A site made of a helix lying beside a β-strand poses two chemical problems at once. The helix keeps most of its backbone hydrogen bonds to itself and must be recognized largely by shape, whereas an exposed strand edge offers backbone groups that need precisely aligned partners. The target here, the UPF0102 protein HPY66_0231 from Bacillota, presented such a site to a nanobody. All structures were computed, and every effect on binding was judged by a model rather than measured.

Target sequence: MASKKEIGDIGERAARSYIEGIGYNILDVNYRSKYGEIDIVAYDGTTLAFIEVKSRRSTRYGTPGEAVDWNKQKRMIKTAMAYLSQNRTFYSQLRFDVVEVIIKEKEIKQVRLIKDAFQSVGRF

Starting nanobody: EVQLVESGGGLVQAGGSLRLSCAASGFTSSNYRRTWYRQAPGKEREWVAAINSDGSTKYADSVKGRFTISRDNSKNTVYLQMNSLKPEDTAVYYCNVLLPISPREDIAYWGQGTQVTVSS

The predicted pose of the binder on its target:
């Protein structure tokens, strides 16, 4: 059975390929700042999306994916601001997305995409 | 019920051709972007080709010029024509759709996959 770290690594790599297949243009992966990290930075059309990947070993009956907790949201927002200060990117809007990947036996079994999972309004 | 069924895989010699089919039910295929993915032994699943609702197409660099995605809306089916096949194209091929289940949440649906084996 895969470890929690191994499942997380598989999920992140799988999420990158998956979102490219659905039309995102990846700009950066595993971007780090002193405030935290962002798993994927990508364009969805002209929207600049900062993406959290959540990996789980399997779905227990009736349990959907978790929301990003408030402290993690704050760190992601600060890290996104750091990204923008260090990079010249053009965008029509900013968005924070979540990709939940269900992994079983090292294979992707389900992917959920939550666009605009939380907002930065009033936070920077 | 949303279902995707891939078919058309098999064993083929390098340089040969195969045509994969993905029959869809439970949704109208032409309304959504449809994507073929593949997964080789010991590797992550990777996208290969996509067709948008407007009919436009996109390909991964590794298959450009060799693979063609198309659809037949009357059969609710998406195809992947694979020409000039190479051993590195050996993989299970999956078709995919991302469908909305709520205003902000989409979920991916996959078929069971079809094996393509290219011998040298």
């Amino acid at each position: 059975m895969a470890s929690k770290k191994e499942i997380g690594d598989i999920g992140e790599r799988a999420a990158r390929s998956y979102i490219e297949g659905i039309g995102y243009n990846i700009l950066d992966v595993n971007y780090r700042s002193k405030y935290g990290e962002i798993d994927i930075v990508a364009y969805d059309g002209t929207t600049l999306a900062f993406i959290e990947v959540k990996s789980r070993r399997s779905t227990r009956y009736g349990t959907p994916g978790e929301a990003v907790d408030w402290n993690k949201q704050k760190r992601m927002i600060k890290t996104a601001m750091a990204y923008l200060s260090q990079n010249r990117t053009f965008y029509s809007q900013l968005r924070f997305d979540v990709v939940e990947v269900i992994i079983k036996e090292k294979e992707i079994k389900q992917v959920r995409l939550i666009k605009d999972a939380f907002q930065s309004v009033g936070r920077f | 019920e949303v279902q995707l069924v891939e078919s058309g895989g098999g064993l083929v010699q390098a340089g040969g051709s195969l045509r994969l089919s993905c029959a869809a039910s439970g949704f109208t295929s032409s309304n959504y972007r449809r994507t073929w993915y593949r997964q080789a032994p010991g590797k992550e699943r990777e996208w290969v080709a996509a067709i948008n609702s407007d009919g436009s197409t996109k390909y991964a660099d590794s298959v450009k010029g060799r693979f063609t995605i198309s659809r037949d809306n009357s059969k609710n089916t998406v195809y992947l024509q694979m020409n000039s096949l190479k051993p590195e194209d050996t993989a299970v091929y999956y078709c995919n759709v991302l469908l909305p289940i709520s205003p902000r949440e989409d979920i991916a649906y996959w078929g069971q996959g079809t094996q393509v084996t290219v011998s040298s």

Numbering runs sequentially along each chain, not by an antibody scheme. Initially, binder R33 and T35 in CDR1 and Y37, R45 and W47 in the framework met the target helix around S17, Y18, G21 and I22. In CDR3, binder R104, D106 and A108 paired backbone to backbone with target K115, L113 and V111. Each round mutated the binder and compared the result with the template, the best design up to that point.

Round 1 introduced D106I in CDR3, and the variant ranked far lower. The aspartate had hydrogen bonded through its backbone to target L113. Isoleucine could in principle do the same, but the model found no reliable placement for this variant, leaving no new contacts to explain the loss.

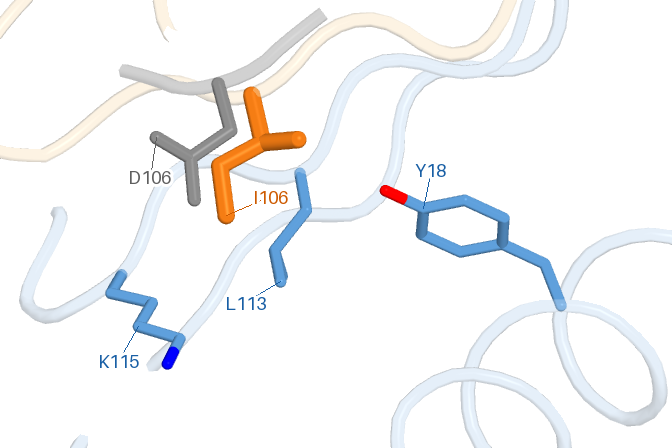
D106I with target Y18, L113 and K115; in the close-ups the old side chain is gray, the new one orange and the target blue. Throughout, dashed lines are the polar contacts of just the one model drawn; a bond that most other predictions lack is treated as absent in the text.

In round 2, N96L at the base of CDR3 was predicted to bind better. Asparagine had both hydrogen bonded to target Y18 and rested against it. Leucine kept only the packing, while binder W110 traded Y18 for target K109 and Q110. A nonpolar neighbor for the tyrosine ring was apparently worth more than the hydrogen bond. N96L entered the template.

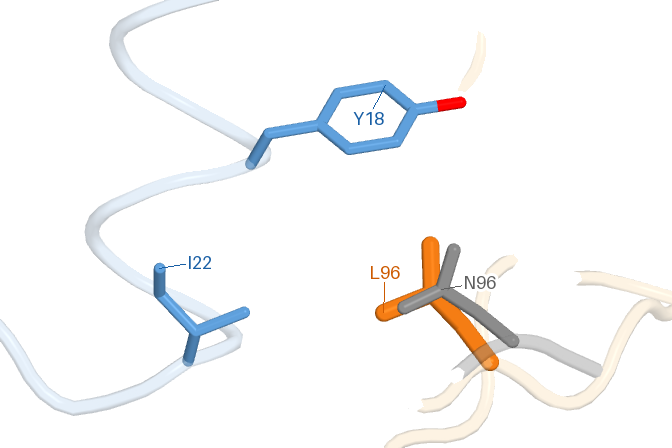
N96L beside target Y18 and I22.

With I101P in round 3, predicted binding was much weaker. This CDR3 isoleucine had only grazed target R112, and the proline variant could not be placed with confidence. Proline restricts backbone angles and removes an amide hydrogen, so it may have disturbed the loop leading into the paired strand.

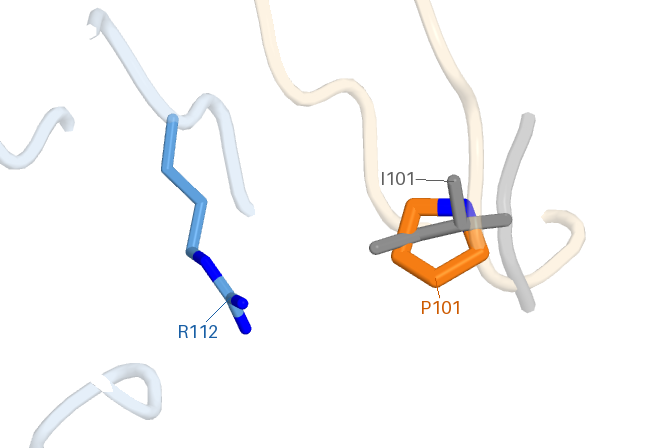
I101P near target R112.

Round 4 tried R33S in CDR1, which ranked lower. Arginine had donated a hydrogen bond to the backbone of target G21 and leaned on I22; serine retained just a glancing contact with I22. Carbonyls at the end of a helix often lack partners, and serine was probably too short to reach this one.

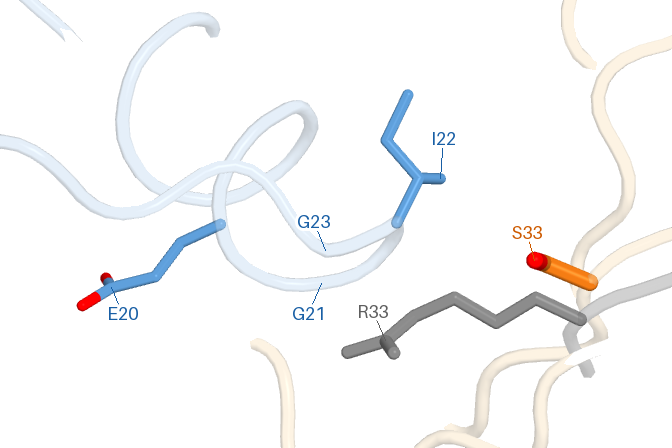
R33S beside target E20, G21, I22 and G23.

L98K, the CDR3 mutation of round 5, left predicted binding about the same. Leucine had rested on target I22, whereas lysine only brushed Y18 and I22. Binder R33 and T35 lost their hydrogen bonds to target G21, but binder Y109 reached target Q110 and binder W110 paired with the backbone of target K109. Gains along the strand may have offset losses at the helix. The template kept leucine.

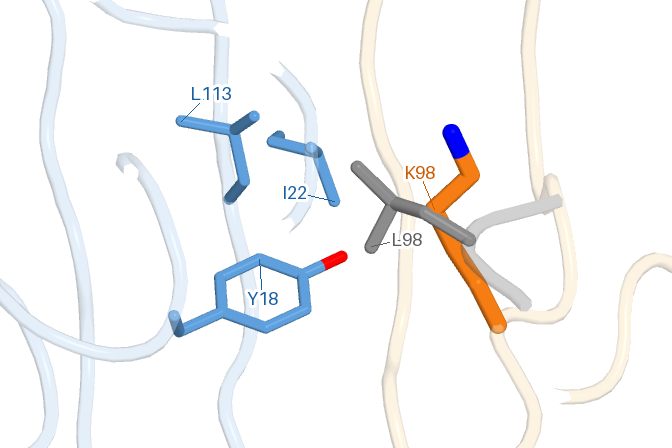
L98K among target Y18, I22 and L113.

Round 6 returned to D106I, now alongside L96, and it again ranked far lower. Where aspartate had paired with the backbone of target L113, the variant gave no trustworthy arrangement to inspect. The leucine at 96 had not made this mutation tolerable.

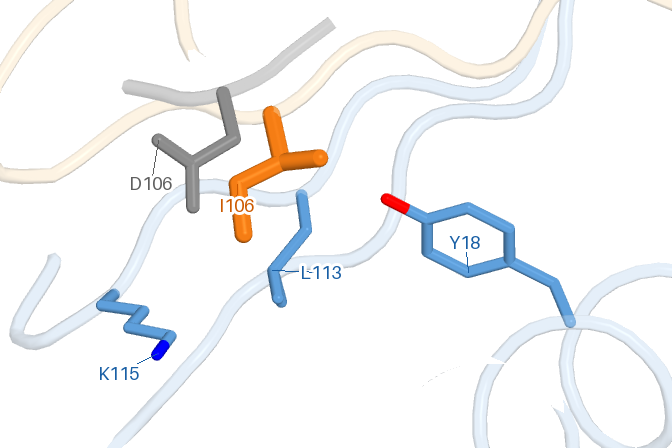
D106I with target Y18, L113 and K115.

In round 7, T35N in CDR1 was predicted to bind much worse. Threonine had sat against target G21 and hydrogen bonded to its backbone, while asparagine made only faint contact with G21 and I22. Glycine lets a partner come very close to a helix, and the longer amide probably suited that tight spacing poorly.

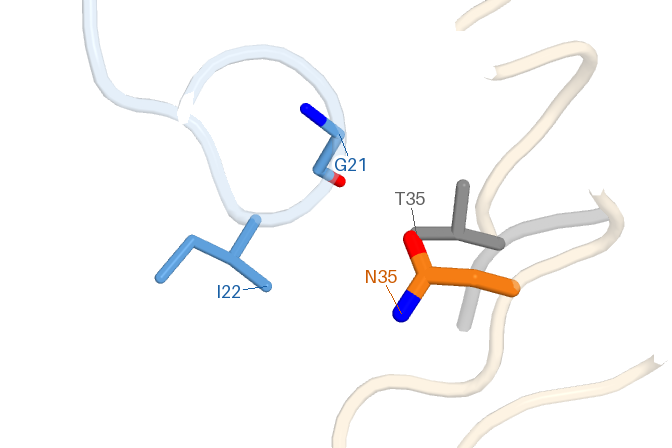
T35N facing target G21 and I22.

T35E followed in round 8 and ranked far lower. No dependable complex emerged to replace the threonine's fit against target G21. A charged glutamate cannot donate a hydrogen bond to a carbonyl, and burying it beside one would be expected to be costly.

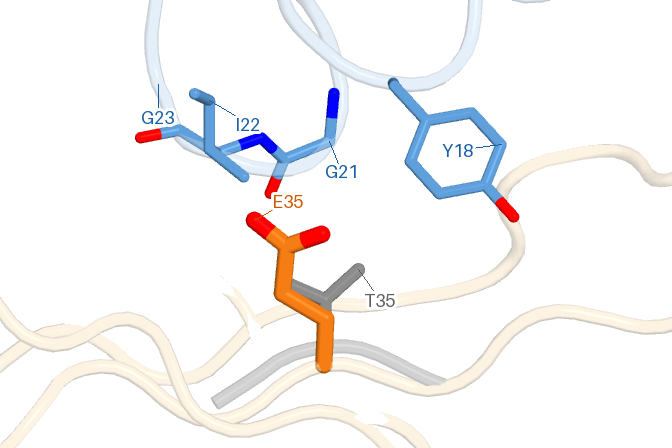
T35E laid onto the template's pose, with target Y18, G21, I22 and G23.

Predicted binding was far weaker with L96Q in round 9. Leucine had lain against target Y18, and the glutamine variant's position was uncertain. Together with the original asparagine, this suggested that an amide served less well here than a hydrocarbon, although asparagine had at least supported a defined interface.

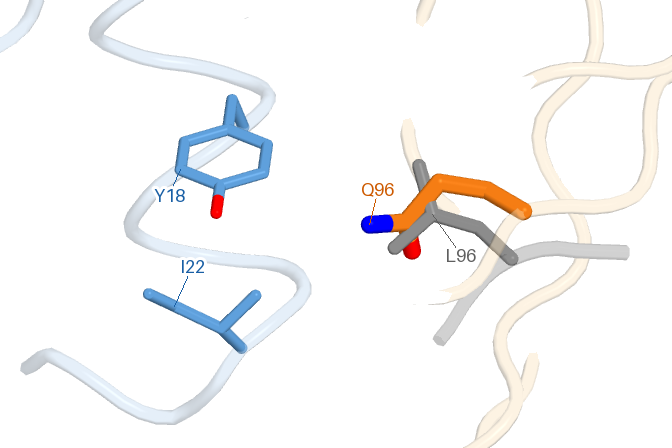
L96Q beside target Y18 and I22.

Round 10 tested R33M, which ranked far lower. Methionine preserved the contact with target I22 but lost the hydrogen bond to G21, and the nanobody shifted on the target. Since neither serine nor methionine could stand in for arginine, this template seemed to need both reach and a polar tip at 33.

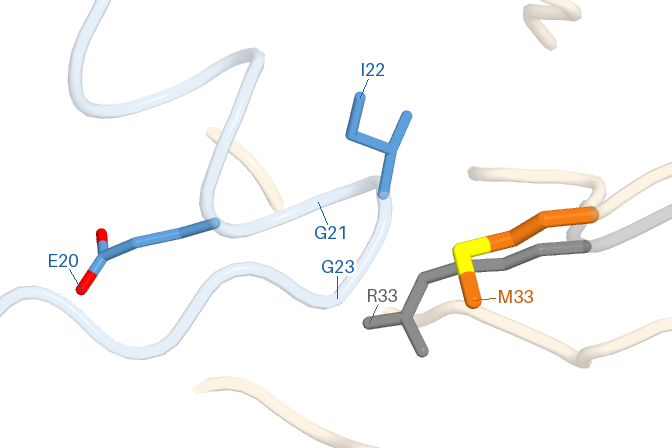
R33M beside target E20, G21, I22 and G23.

The T35V variant of round 11 was predicted to bind much worse. Valine has nearly the shape of threonine, with a methyl in place of the hydroxyl, and it still touched target G21 but made no hydrogen bond. Binder Y37 gained contact with target S17, while binder W110 left target K109 and Q110. The three replacements at 35 suggested that a compact shape and a hydroxyl both mattered on this template.

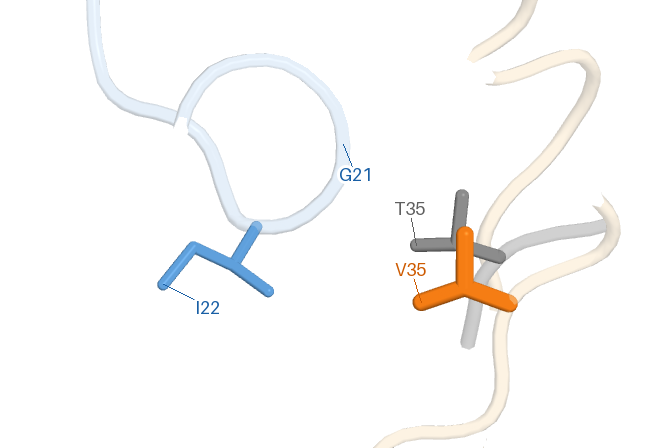
T35V facing target G21 and I22.

In round 12, L98W ranked about level with the template. Tryptophan extended beyond leucine's contact with target I22 to Y18, V111, R112 and L113, spanning helix and strand, and binder Y37 added a hydrogen bond to the backbone of target S17. Broader contact brought no predicted benefit, so the mutation was not kept.

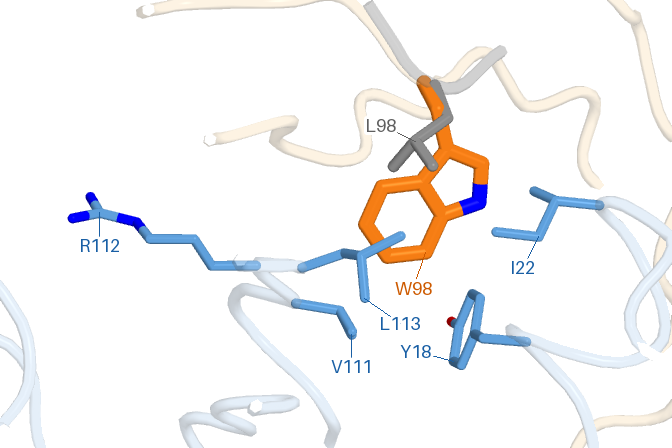
L98W among target Y18, I22, V111, R112 and L113.

Round 13 made E105Y in CDR3, and predicted binding became far weaker. Glutamate had formed a salt bridge with target R112 and lain against I114. The model could not settle on a complex for tyrosine; the missing charge was a plausible cause, though the bulky ring may also have interfered.

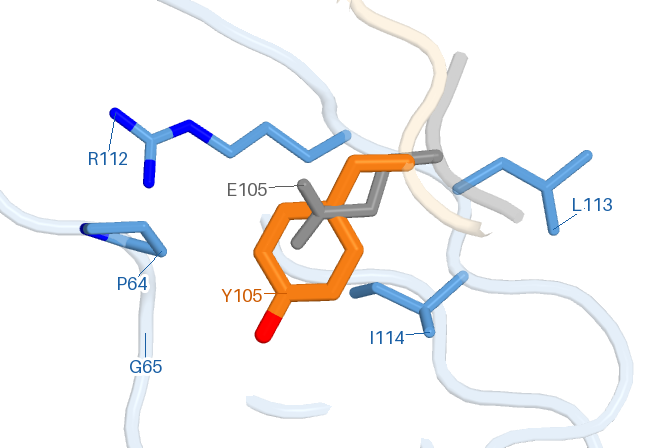
E105Y with target P64, G65, R112, L113 and I114.

L98D, in round 14, ranked higher. Aspartate gave up leucine's contact with target I22 and instead met Y18 with a hydrogen bond, which neither lysine nor tryptophan had made. A carboxylate is a good acceptor for a tyrosine hydroxyl, and this pairing may explain the gain.

The rest of the interface adjusted too. Binder E44 formed a salt bridge with target R16, binder Y37 touched target S17, and binder R104 settled against target K115. Binder R33 and T35 lost their hydrogen bonds to target G21, so those bonds were not indispensable in every setting. L98D joined N96L in the template.

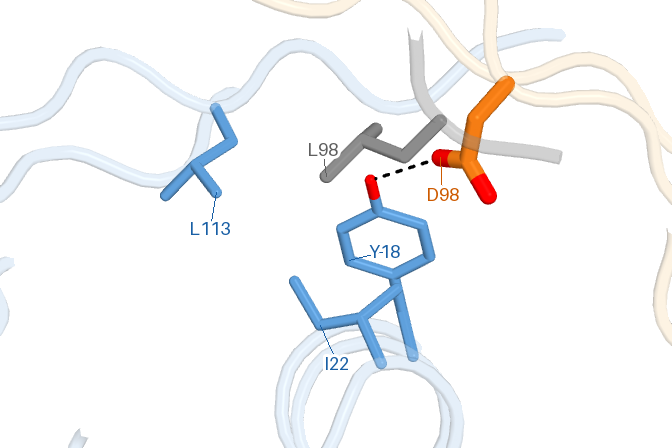
L98D among target Y18, I22 and L113.

With D98Y in round 15, the design was predicted to bind much worse. Tyrosine covered target Y18, I22 and L113 but did not hydrogen bond to Y18. The CDR1 bonds to target G21 returned, while the contacts just gained with target R16, S17 and K115 disappeared. As with tryptophan, filling more space seemed no substitute for the aspartate's polar contact.

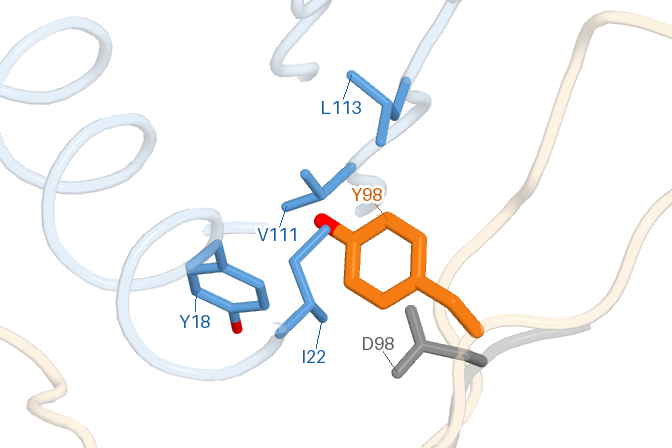
D98Y among target Y18, I22, V111 and L113.

Round 16 examined L96R, which ranked far lower. Leucine's contact with target Y18 gave way to a complex too uncertain to interpret. Arginine can stack on aromatic rings, but its length and charge were probably hard to accommodate where a compact nonpolar residue had done best.

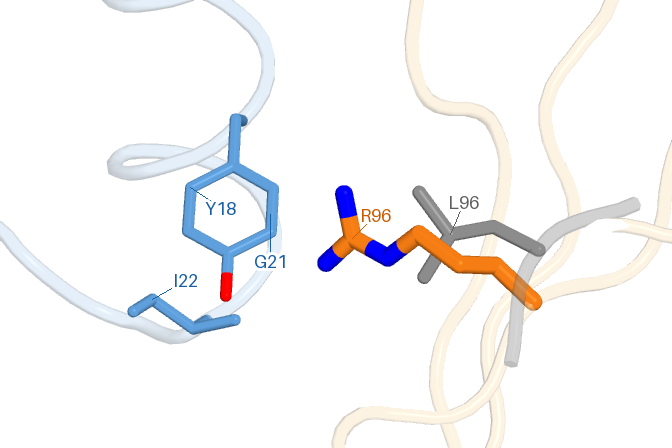
L96R beside target Y18, G21 and I22.

In round 17, D106I was applied to the template carrying L96 and D98, and predicted binding was stronger. Isoleucine kept the backbone hydrogen bond to target L113, and binder R33 lost contact with target I22; neither observation explained the gain. The only difference from round 6 was D98, so the effect depended on that residue. Perhaps isoleucine's preference for strands helped only once D98 had steadied the loop, or removing one acid eased repulsion with the other. D106I was carried forward.

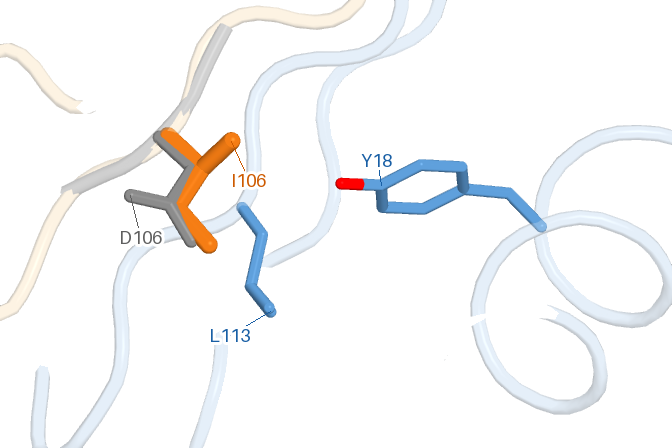
D106I with target Y18 and L113.

E105D in round 18 ranked about the same as the template. The shorter acid preserved the salt bridge to target R112 but no longer touched I114. Set beside the tyrosine result, this suggested that charge mattered more than that packing. Glutamate stayed.

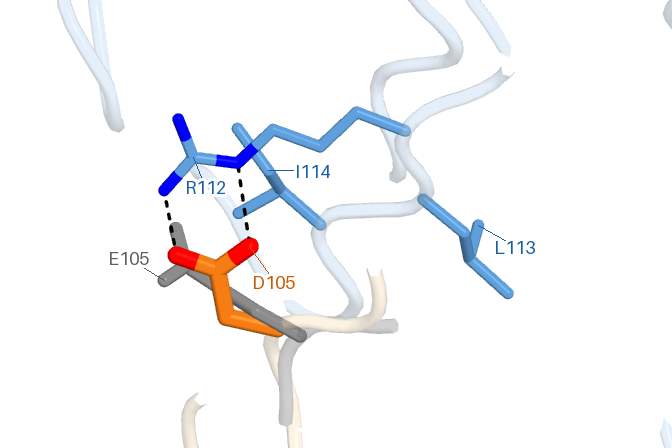
E105D with target R112, L113 and I114.

The best design overall was that of round 17, carrying N96L+L98D+D106I. It ranked far higher than the starting nanobody, and its interface was modelled with confidence.

Final nanobody: EVQLVESGGGLVQAGGSLRLSCAASGFTSSNYRRTWYRQAPGKEREWVAAINSDGSTKYADSVKGRFTISRDNSKNTVYLQMNSLKPEDTAVYYCLVDLPISPREIIAYWGQGTQVTVSS

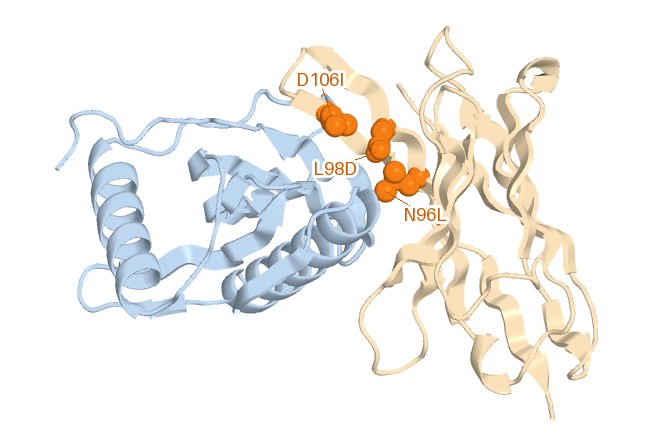
The final complex, with the target pale blue, the binder pale orange and the side chains that differ from the start as orange spheres.

Taken together, the predictions favored a binder that surrounded target Y18 while pairing with the neighboring strand. Binder Y37, L96, D98, A108 and W110 all met that tyrosine. Position 96 did best with a compact nonpolar side chain and poorly with glutamine or arginine. Position 98 tolerated several residues but did best with a short acid that hydrogen bonded to Y18; aromatic bulk offered no advantage.

Along the strand, the preferred design paired binder R104, I106, A108 and W110 with the backbone of target K115, L113, V111 and K109. The predictions favored an acid of either length at 105, opposite target R112, and isoleucine at 106 only in the presence of D98. Salt bridges from binder E44 to target R16 and binder R104 to target D116 flanked the interface, though neither was tested by mutation.

Near target G21, the model preferred the long donor R33 and the small hydroxyl-bearing T35, with the caveat that both were varied only before D98 arrived and T35 made no contact in the final complex. The changes to avoid, by these predictions, were replacing either of those residues, putting proline at 101, and exchanging the acid at 105 for tyrosine.